# Minibinder interface with a bacterial DUF7700 domain-containing protein

The starting design is an 86-residue minibinder that lays its third strand alongside a strand of the target, a bacterial DUF7700 domain-containing protein.

Target sequence: MSLSRTFEAGNIWLTVEYRHFGGDEGYDIRVYSRINGNPRQILRFDCFRYQPHYHYDPLGRDERVELAGYGMSDAILWTLKQLTYHLPEMLTQAGYPDVAAGVQPEAVREAVAKLEEHLTAVLGRS

Starting binder sequence: RLRKYARALRRAGAEVYEEFGALMLRDARGRKLAVPAREFERVLDELAERGLSEEDIEEFIRELMSSGRLSRRMVERFIRAARRRR

In silico complex, binder last:
Amino acid sequence: MSLSRTFEAGNIWLTVEYRHFGGDEGYDIRVYSRINGNPRQILRFDCFRYQPHYHYDPLGRDERVELAGYGMSDAILWTLKQLTYHLPEMLTQAGYPDVAAGVQPEAVREAVAKLEEHLTAVLGRS
Amino acid sequence: RLRKYARALRRAGAEVYEEFGALMLRDARGRKLAVPAREFERVLDELAERGLSEEDIEEFIRELMSSGRLSRRMVERFIRAARRRR
Repeated sequence: MSLSRTFEAGNIWLTVEYRHFGGDEGYDIRVYSRINGNPRQILRFDCFRYQPHYHYDPLGRDERVELAGYGMSDAILWTLKQLTYHLPEMLTQAGYPDVAAGVQPEAVREAVAKLEEHLTAVLGRS
Repeated sequence: RLRKYARALRRAGAEVYEEFGALMLRDARGRKLAVPAREFERVLDELAERGLSEEDIEEFIRELMSSGRLSRRMVERFIRAARRRR
């Protein structure tokens, strides 16, 4: 059983957890913000071994996009790039432009660097 | 560059664009998938090099968009099936 890790970044936070789901497995990276005082998952990146994919607004309108042809490591690298360079655009596409407007790029870059360090450590031990 | 497969992509109903460092394929219903541009081009080149027709490549693209999966096993299975039809 793997434990979830949380990385705070201003108005959003990131979580990462290794999951087993529906015959697949891999790292589940989520983006949260508080909406009217309540935590809400706005983006989820399922960097799975066999069918990696990501979701915009998974608890609402839920738009799923396949990462076809990405291995787990490549899906993770792609995800880290999106979080570093495209997070406001993805949050807006998920339907949360106010959250996107509040993103603090330096805080996000620092949180993503810590997430990357964590992933490097766990992948190196596996 | 996928210029040499533009007709197969169009016939398969795939709108092609780049976003977030990936090649995006979108069908007429608006469903999307991201593929690594180099890997996708290499696979299509492999299909052509192994003698598959433009119509076969169109069918491969349809299967990719329907399944959302691109793997070595899928590619080899597809080539085998296409050759049996000949």

Binder Ala34 makes backbone hydrogen bonds with target Glu66 and Ala68, and its neighbours from Lys32 to Pro36 follow the target from Glu63 to Tyr70. Binder Phe20 reaches from a loop to a helical patch formed by target Gln82, His86, Glu89 and Met90. Binder Ser67 and Arg69 meet target Gln51, while binder Leu70 rests on target Ala68 and Gly69. All structures and effects described here come from computation, not from experiment.

1. F20W enlarges binder Phe20, which lies against target His86, Glu89 and Met90. Predicted binding is reduced, and the starting design remains the current lead. Trp20 keeps those contacts and the backbone hydrogen bond to target Gln82, and also reaches target Tyr56. The contacts do not explain the loss, though the larger ring may fit the patch less comfortably.

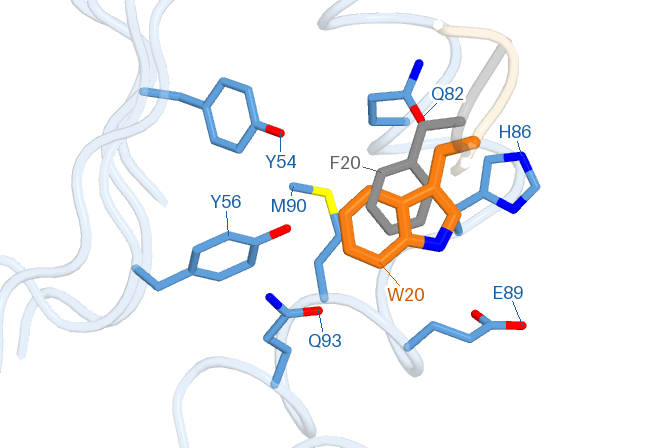
F20W, with the old side chain in gray, the new one in orange and target residues, including Tyr56, His86, Glu89 and Met90, in blue. In every panel, a dashed line is a polar contact in that particular model; some don't hold up in repeat predictions, and the text doesn't count them.

2. E19K reverses the charge of binder Glu19, a first-strand residue that only grazes target Gln93. Predicted binding is improved, and this design becomes the current lead. Lys19 lies against target Glu89 and forms a salt bridge with it, while binder Lys32 gains a backbone hydrogen bond with target Glu66. The replacement probably turns repulsion between neighbouring acids into attraction.

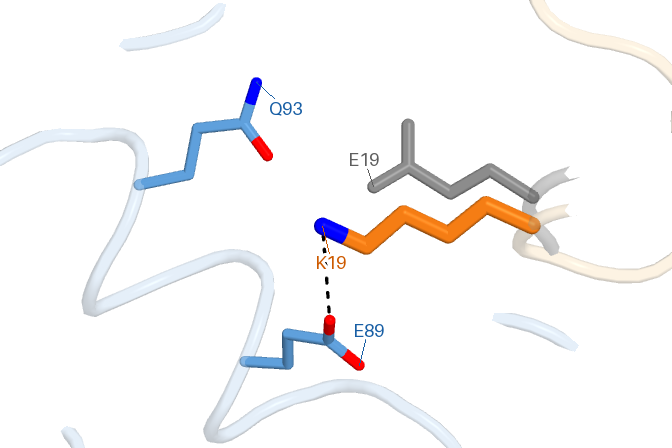
E19K beside target Glu89 and Gln93.

3. A22L and V35E are made together. Binder Ala22, on the second strand, is in marginal contact with target Tyr70 and Trp78, and binder Val35, on the third, rests on target Ala68. Predicted binding is greatly reduced. The binder cannot be placed reliably, so its new contacts are unknown. Crowding by the leucine or burial of the glutamate's charge could be responsible.

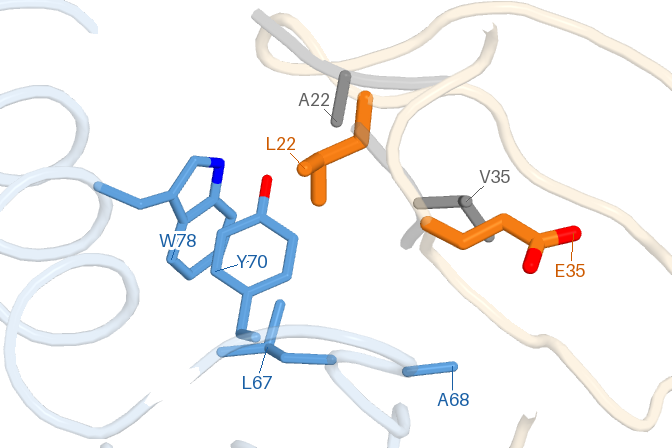
A22L and V35E with target Leu67, Ala68, Tyr70 and Trp78.

4. P36L and R69T replace binder loop residues Pro36, which sits on target Gly69 and Tyr70, and Arg69, which lies against target Gln51. The pair reduces predicted binding. Leu36 keeps the proline's contacts and adds a backbone hydrogen bond with target Ala68, but Thr69 hardly reaches Gln51, and binder Lys32 loses its packing against target Glu63 and Val65. The paired strand may have shifted, although neither replacement can be singled out.

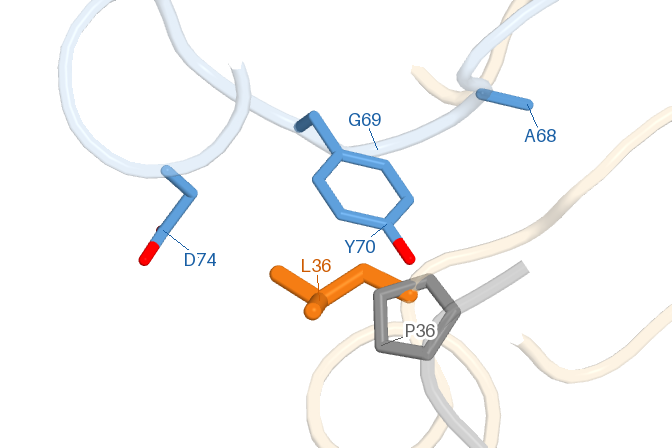
P36L with target Ala68, Gly69, Tyr70 and Asp74.

5. F20Y adds a hydroxyl to binder Phe20, whose contacts in the current lead also include target Trp78, and G68Y puts a ring on a binder loop glycine that skims target Glu66 and Ala68. Predicted binding is sharply reduced. Tyr20 retains the packing and adds a hydrogen bond to target Gln93, and Tyr68 meets Glu66, but binder Leu70 loses Ala68. Distortion of the glycine's loop is plausible, as is a cost from the hydroxyl.

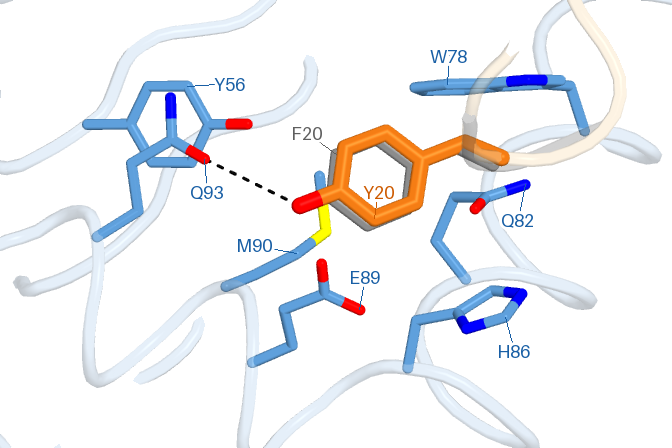
F20Y among target residues including Trp78, His86, Met90 and Gln93.

6. K19G and F20N remove the binder lysine that pairs with target Glu89 and the ring that covers the helical patch. The result is a large reduction in predicted binding. Gly19 has no lasting contact, and Asn20 hydrogen-bonds to target Tyr56 and Gln82 without replacing the ring's packing. Losing the salt bridge and losing the nonpolar contact may both contribute.

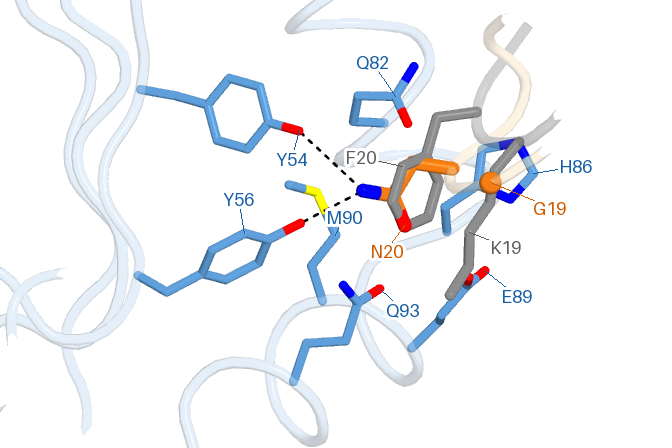
K19G and F20N with target residues including Tyr56, Gln82 and Glu89.

7. R69Q exchanges binder Arg69, which leans on target Gln51, for a shorter, neutral residue. Predicted binding is essentially unchanged, and the current lead keeps its arginine. Gln69 makes a hydrogen bond to the backbone of target Tyr50, suggesting that a polar contact serves here without a positive charge.

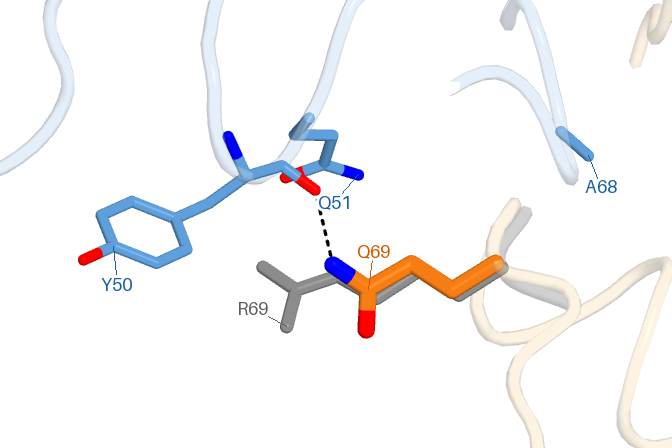
R69Q near target Tyr50, Gln51 and Ala68.

8. S67H alters binder Ser67, in the third helix, which in the current lead only brushes target Gln51. This leaves predicted binding about unchanged, and the serine stays. His67 is just as loosely engaged with Gln51, so the side chain probably matters little to the interface.

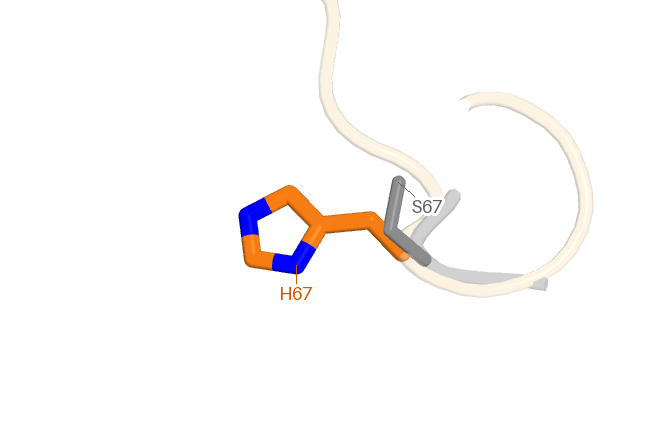
S67H, with no target residue close enough to be drawn.

9. K19F puts an aromatic ring in place of binder Lys19, the salt-bridge partner of target Glu89. Predicted binding is greatly reduced, and no dependable bound arrangement emerges. Since lysine outperforms both glutamate and phenylalanine, the position appears to call for positive charge, which nonpolar bulk cannot supply.

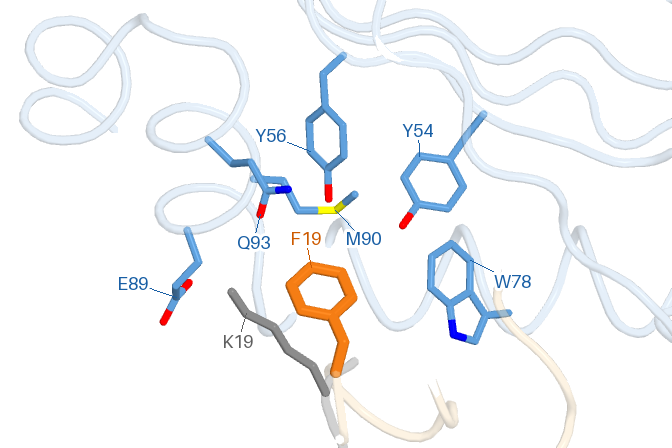
K19F with target residues including Glu89, Met90 and Gln93.

10. G68P stiffens the binder loop at Gly68, which is in faint contact with target Glu66 and Ala68. Predicted binding is strongly reduced. Pro68 settles against Glu66, so the contacts alone give no explanation. Both designs that replace this glycine fare badly, which suggests that the loop needs a backbone shape or a close approach that glycine allows most easily.

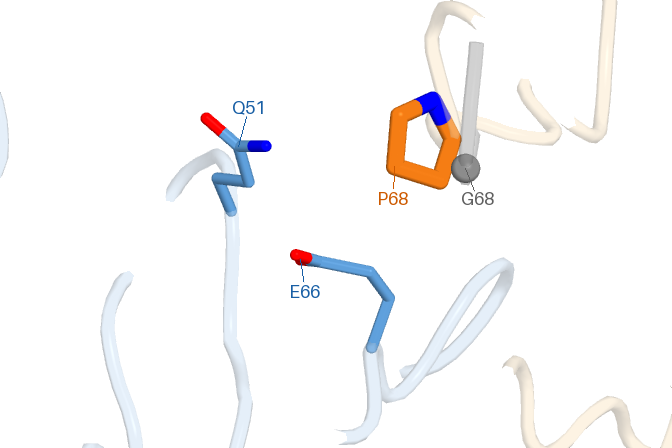
G68P near target Gln51 and Glu66.

11. L33V shortens binder Leu33, a third-strand residue that touches target Ala68 in the current lead. The replacement improves predicted binding and is carried forward with E19K. Val33 lies against target Glu66 instead. Side chains branched at the beta carbon favor extended backbones, so valine may steady the strand that pairs with the target.

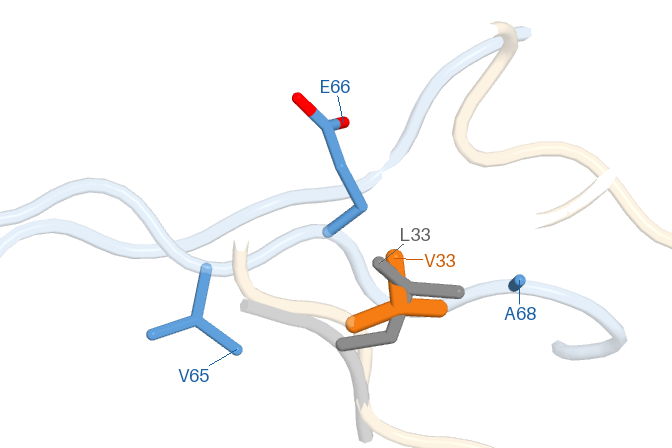
L33V alongside target Val65, Glu66 and Ala68.

12. A22R places a long, charged side chain at binder Ala22, which scarcely reaches target Tyr70 and Trp78. Predicted binding is reduced by a wide margin. Arg22 contacts both rings and hydrogen-bonds to Tyr70, but binder Lys19 loses its salt bridge with target Glu89, and binder Phe20 its backbone hydrogen bond to Trp78. Bulk here probably displaces the neighbouring loop, which would also fit the design containing Leu22.

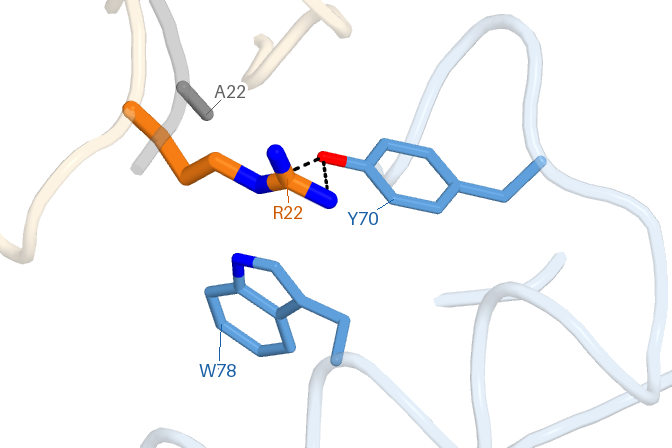
A22R beside target Tyr70 and Trp78.

13. F20N, this time alone, takes the ring of binder Phe20 away from target Trp78, His86, Glu89 and Met90. Predicted binding is greatly reduced. Asn20 hydrogen-bonds to target Gln82 and touches His86, but the rest of the packing is gone. Even with binder Lys19 present, a small polar residue seems unable to stand in for the ring.

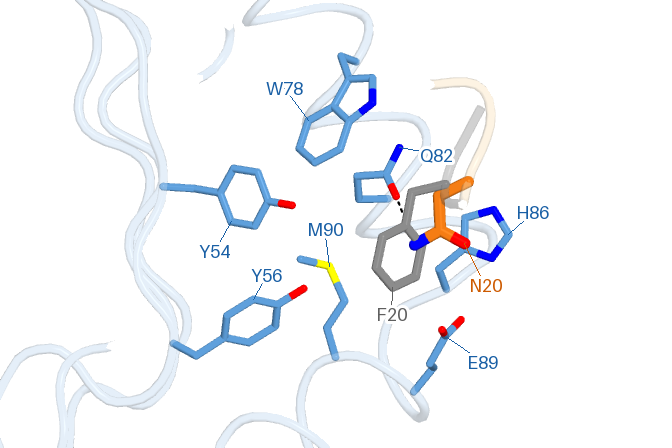
F20N among target residues including Trp78, Gln82, His86 and Met90.

14. A14V and G21D change binder Ala14, a first-strand residue with no persistent target contact, and binder Gly21, a loop residue that grazes target Tyr70. Predicted binding is improved, and both replacements join the current lead. Val14 stays out of the interface, whereas Asp21 forms a salt bridge with target Lys81 and hydrogen bonds to target Gln82 and His86. Binder Phe20 gives up its packing against target Trp78. The new polar contacts are a plausible cause of the gain, but the effects of the replacements are not separated.

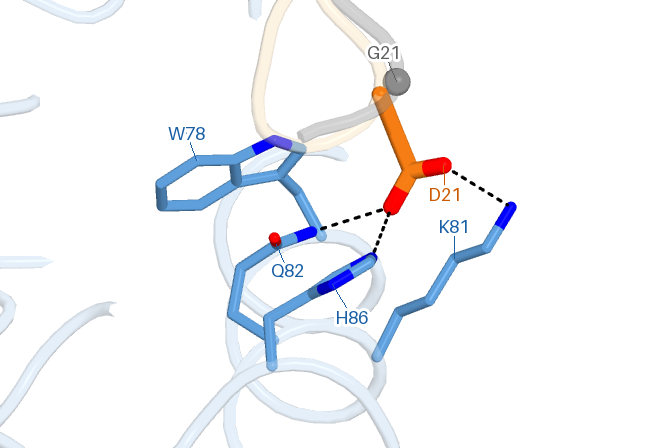
G21D with target Trp78, Lys81, Gln82 and His86.

15. K32Y and V33Y put adjacent rings on the binder's third strand, where Lys32 lies across target Glu63 and Val65 and Val33 touches target Glu66. Predicted binding is much reduced. The backbone hydrogen bond from position 32 to Glu66 survives, as does the packing against Val65 and Glu66, but the Glu63 contact disappears. Removing a positive charge from this acidic stretch may be costly, and the rings may also crowd it.

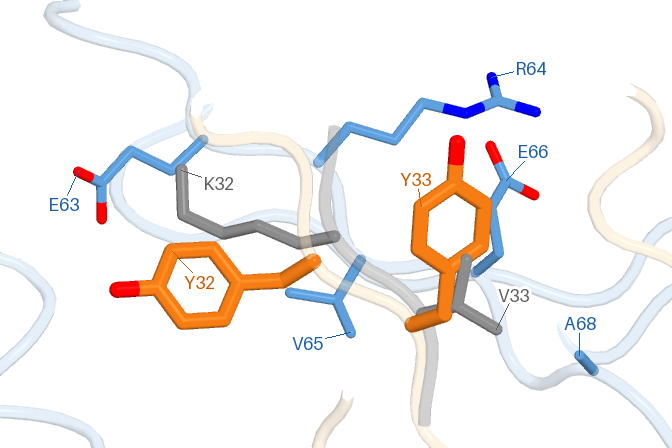
K32Y and V33Y along target Glu63, Arg64, Val65, Glu66 and Ala68.

16. D21E lengthens binder Asp21, which engages target Lys81, Gln82 and His86, while R69Q replaces the binder arginine hydrogen-bonded to target Gln51. Predicted binding is roughly unchanged, and neither replacement is kept. Gln69 preserves the bond to Gln51, but Glu21 retains only the one to His86. As R69Q alone also made little difference, an acid near Lys81 may matter more than the exact contacts.

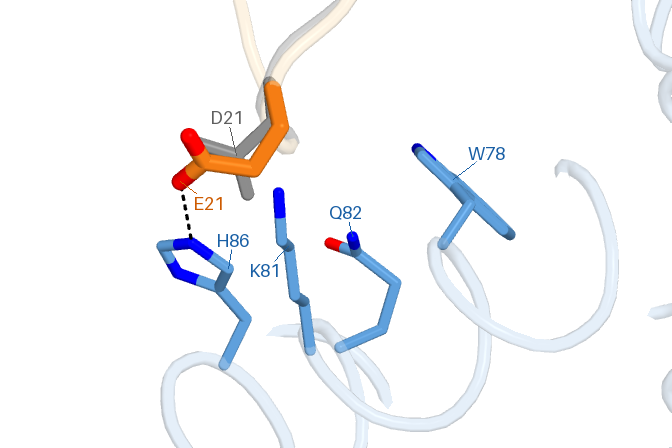
D21E with target Trp78, Lys81, Gln82 and His86.

17. D21Y swaps binder Asp21, the salt-bridge partner of target Lys81, for an uncharged ring. Predicted binding is sharply reduced. Tyr21 rests against target Lys81 and His86 but makes neither the salt bridge nor the hydrogen bonds. Given that glutamate is tolerated, the likely problem is the lost charge, perhaps compounded by the ring's bulk.

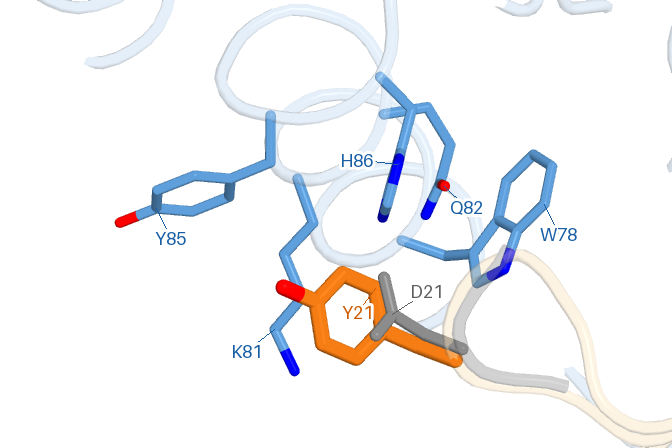
D21Y with target residues including Lys81, Gln82, Tyr85 and His86.

The best design overall is design 14, which carries A14V, E19K, G21D and L33V. Its predicted binding is greatly improved over the start, and its interface is modelled with confidence.

Final binder sequence: RLRKYARALRRAGVEVYEKFDALMLRDARGRKVAVPAREFERVLDELAERGLSEEDIEEFIRELMSSGRLSRRMVERFIRAARRRR

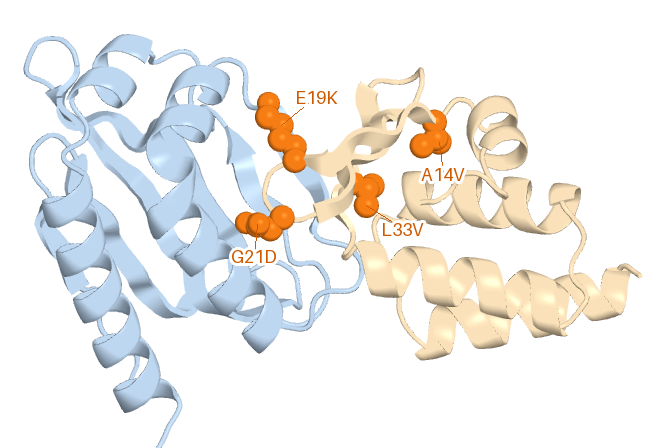
The whole final complex, with the target in pale blue, the binder in pale orange and the side chains that differ from the start as orange spheres.

The predictions favor a binder that holds both the target's exposed strand and its helical patch. Along the strand, binder Lys32 and Ala34 supply backbone hydrogen bonds to the stretch around target Glu66 and Ala68. The preferred side chains are lysine at 32, near target Glu63, and a compact valine at 33, with Val35 and Pro36 retained. At the helical patch, the predictions favor a positive residue at binder position 19 for target Glu89, phenylalanine at 20 against target His86 and Met90, and an acid at 21 near target Lys81 and His86.

Binder positions 67 and 69, near target Gln51, are more forgiving and accept histidine and glutamine respectively. Position 22 is best kept small and position 68 left as glycine. The predictions disfavor aromatic rings at 19 or 21, paired tyrosines at 32 and 33, and either a larger ring or a small polar residue at 20. On this target, a bulkier side chain often gains contacts while predicted binding falls.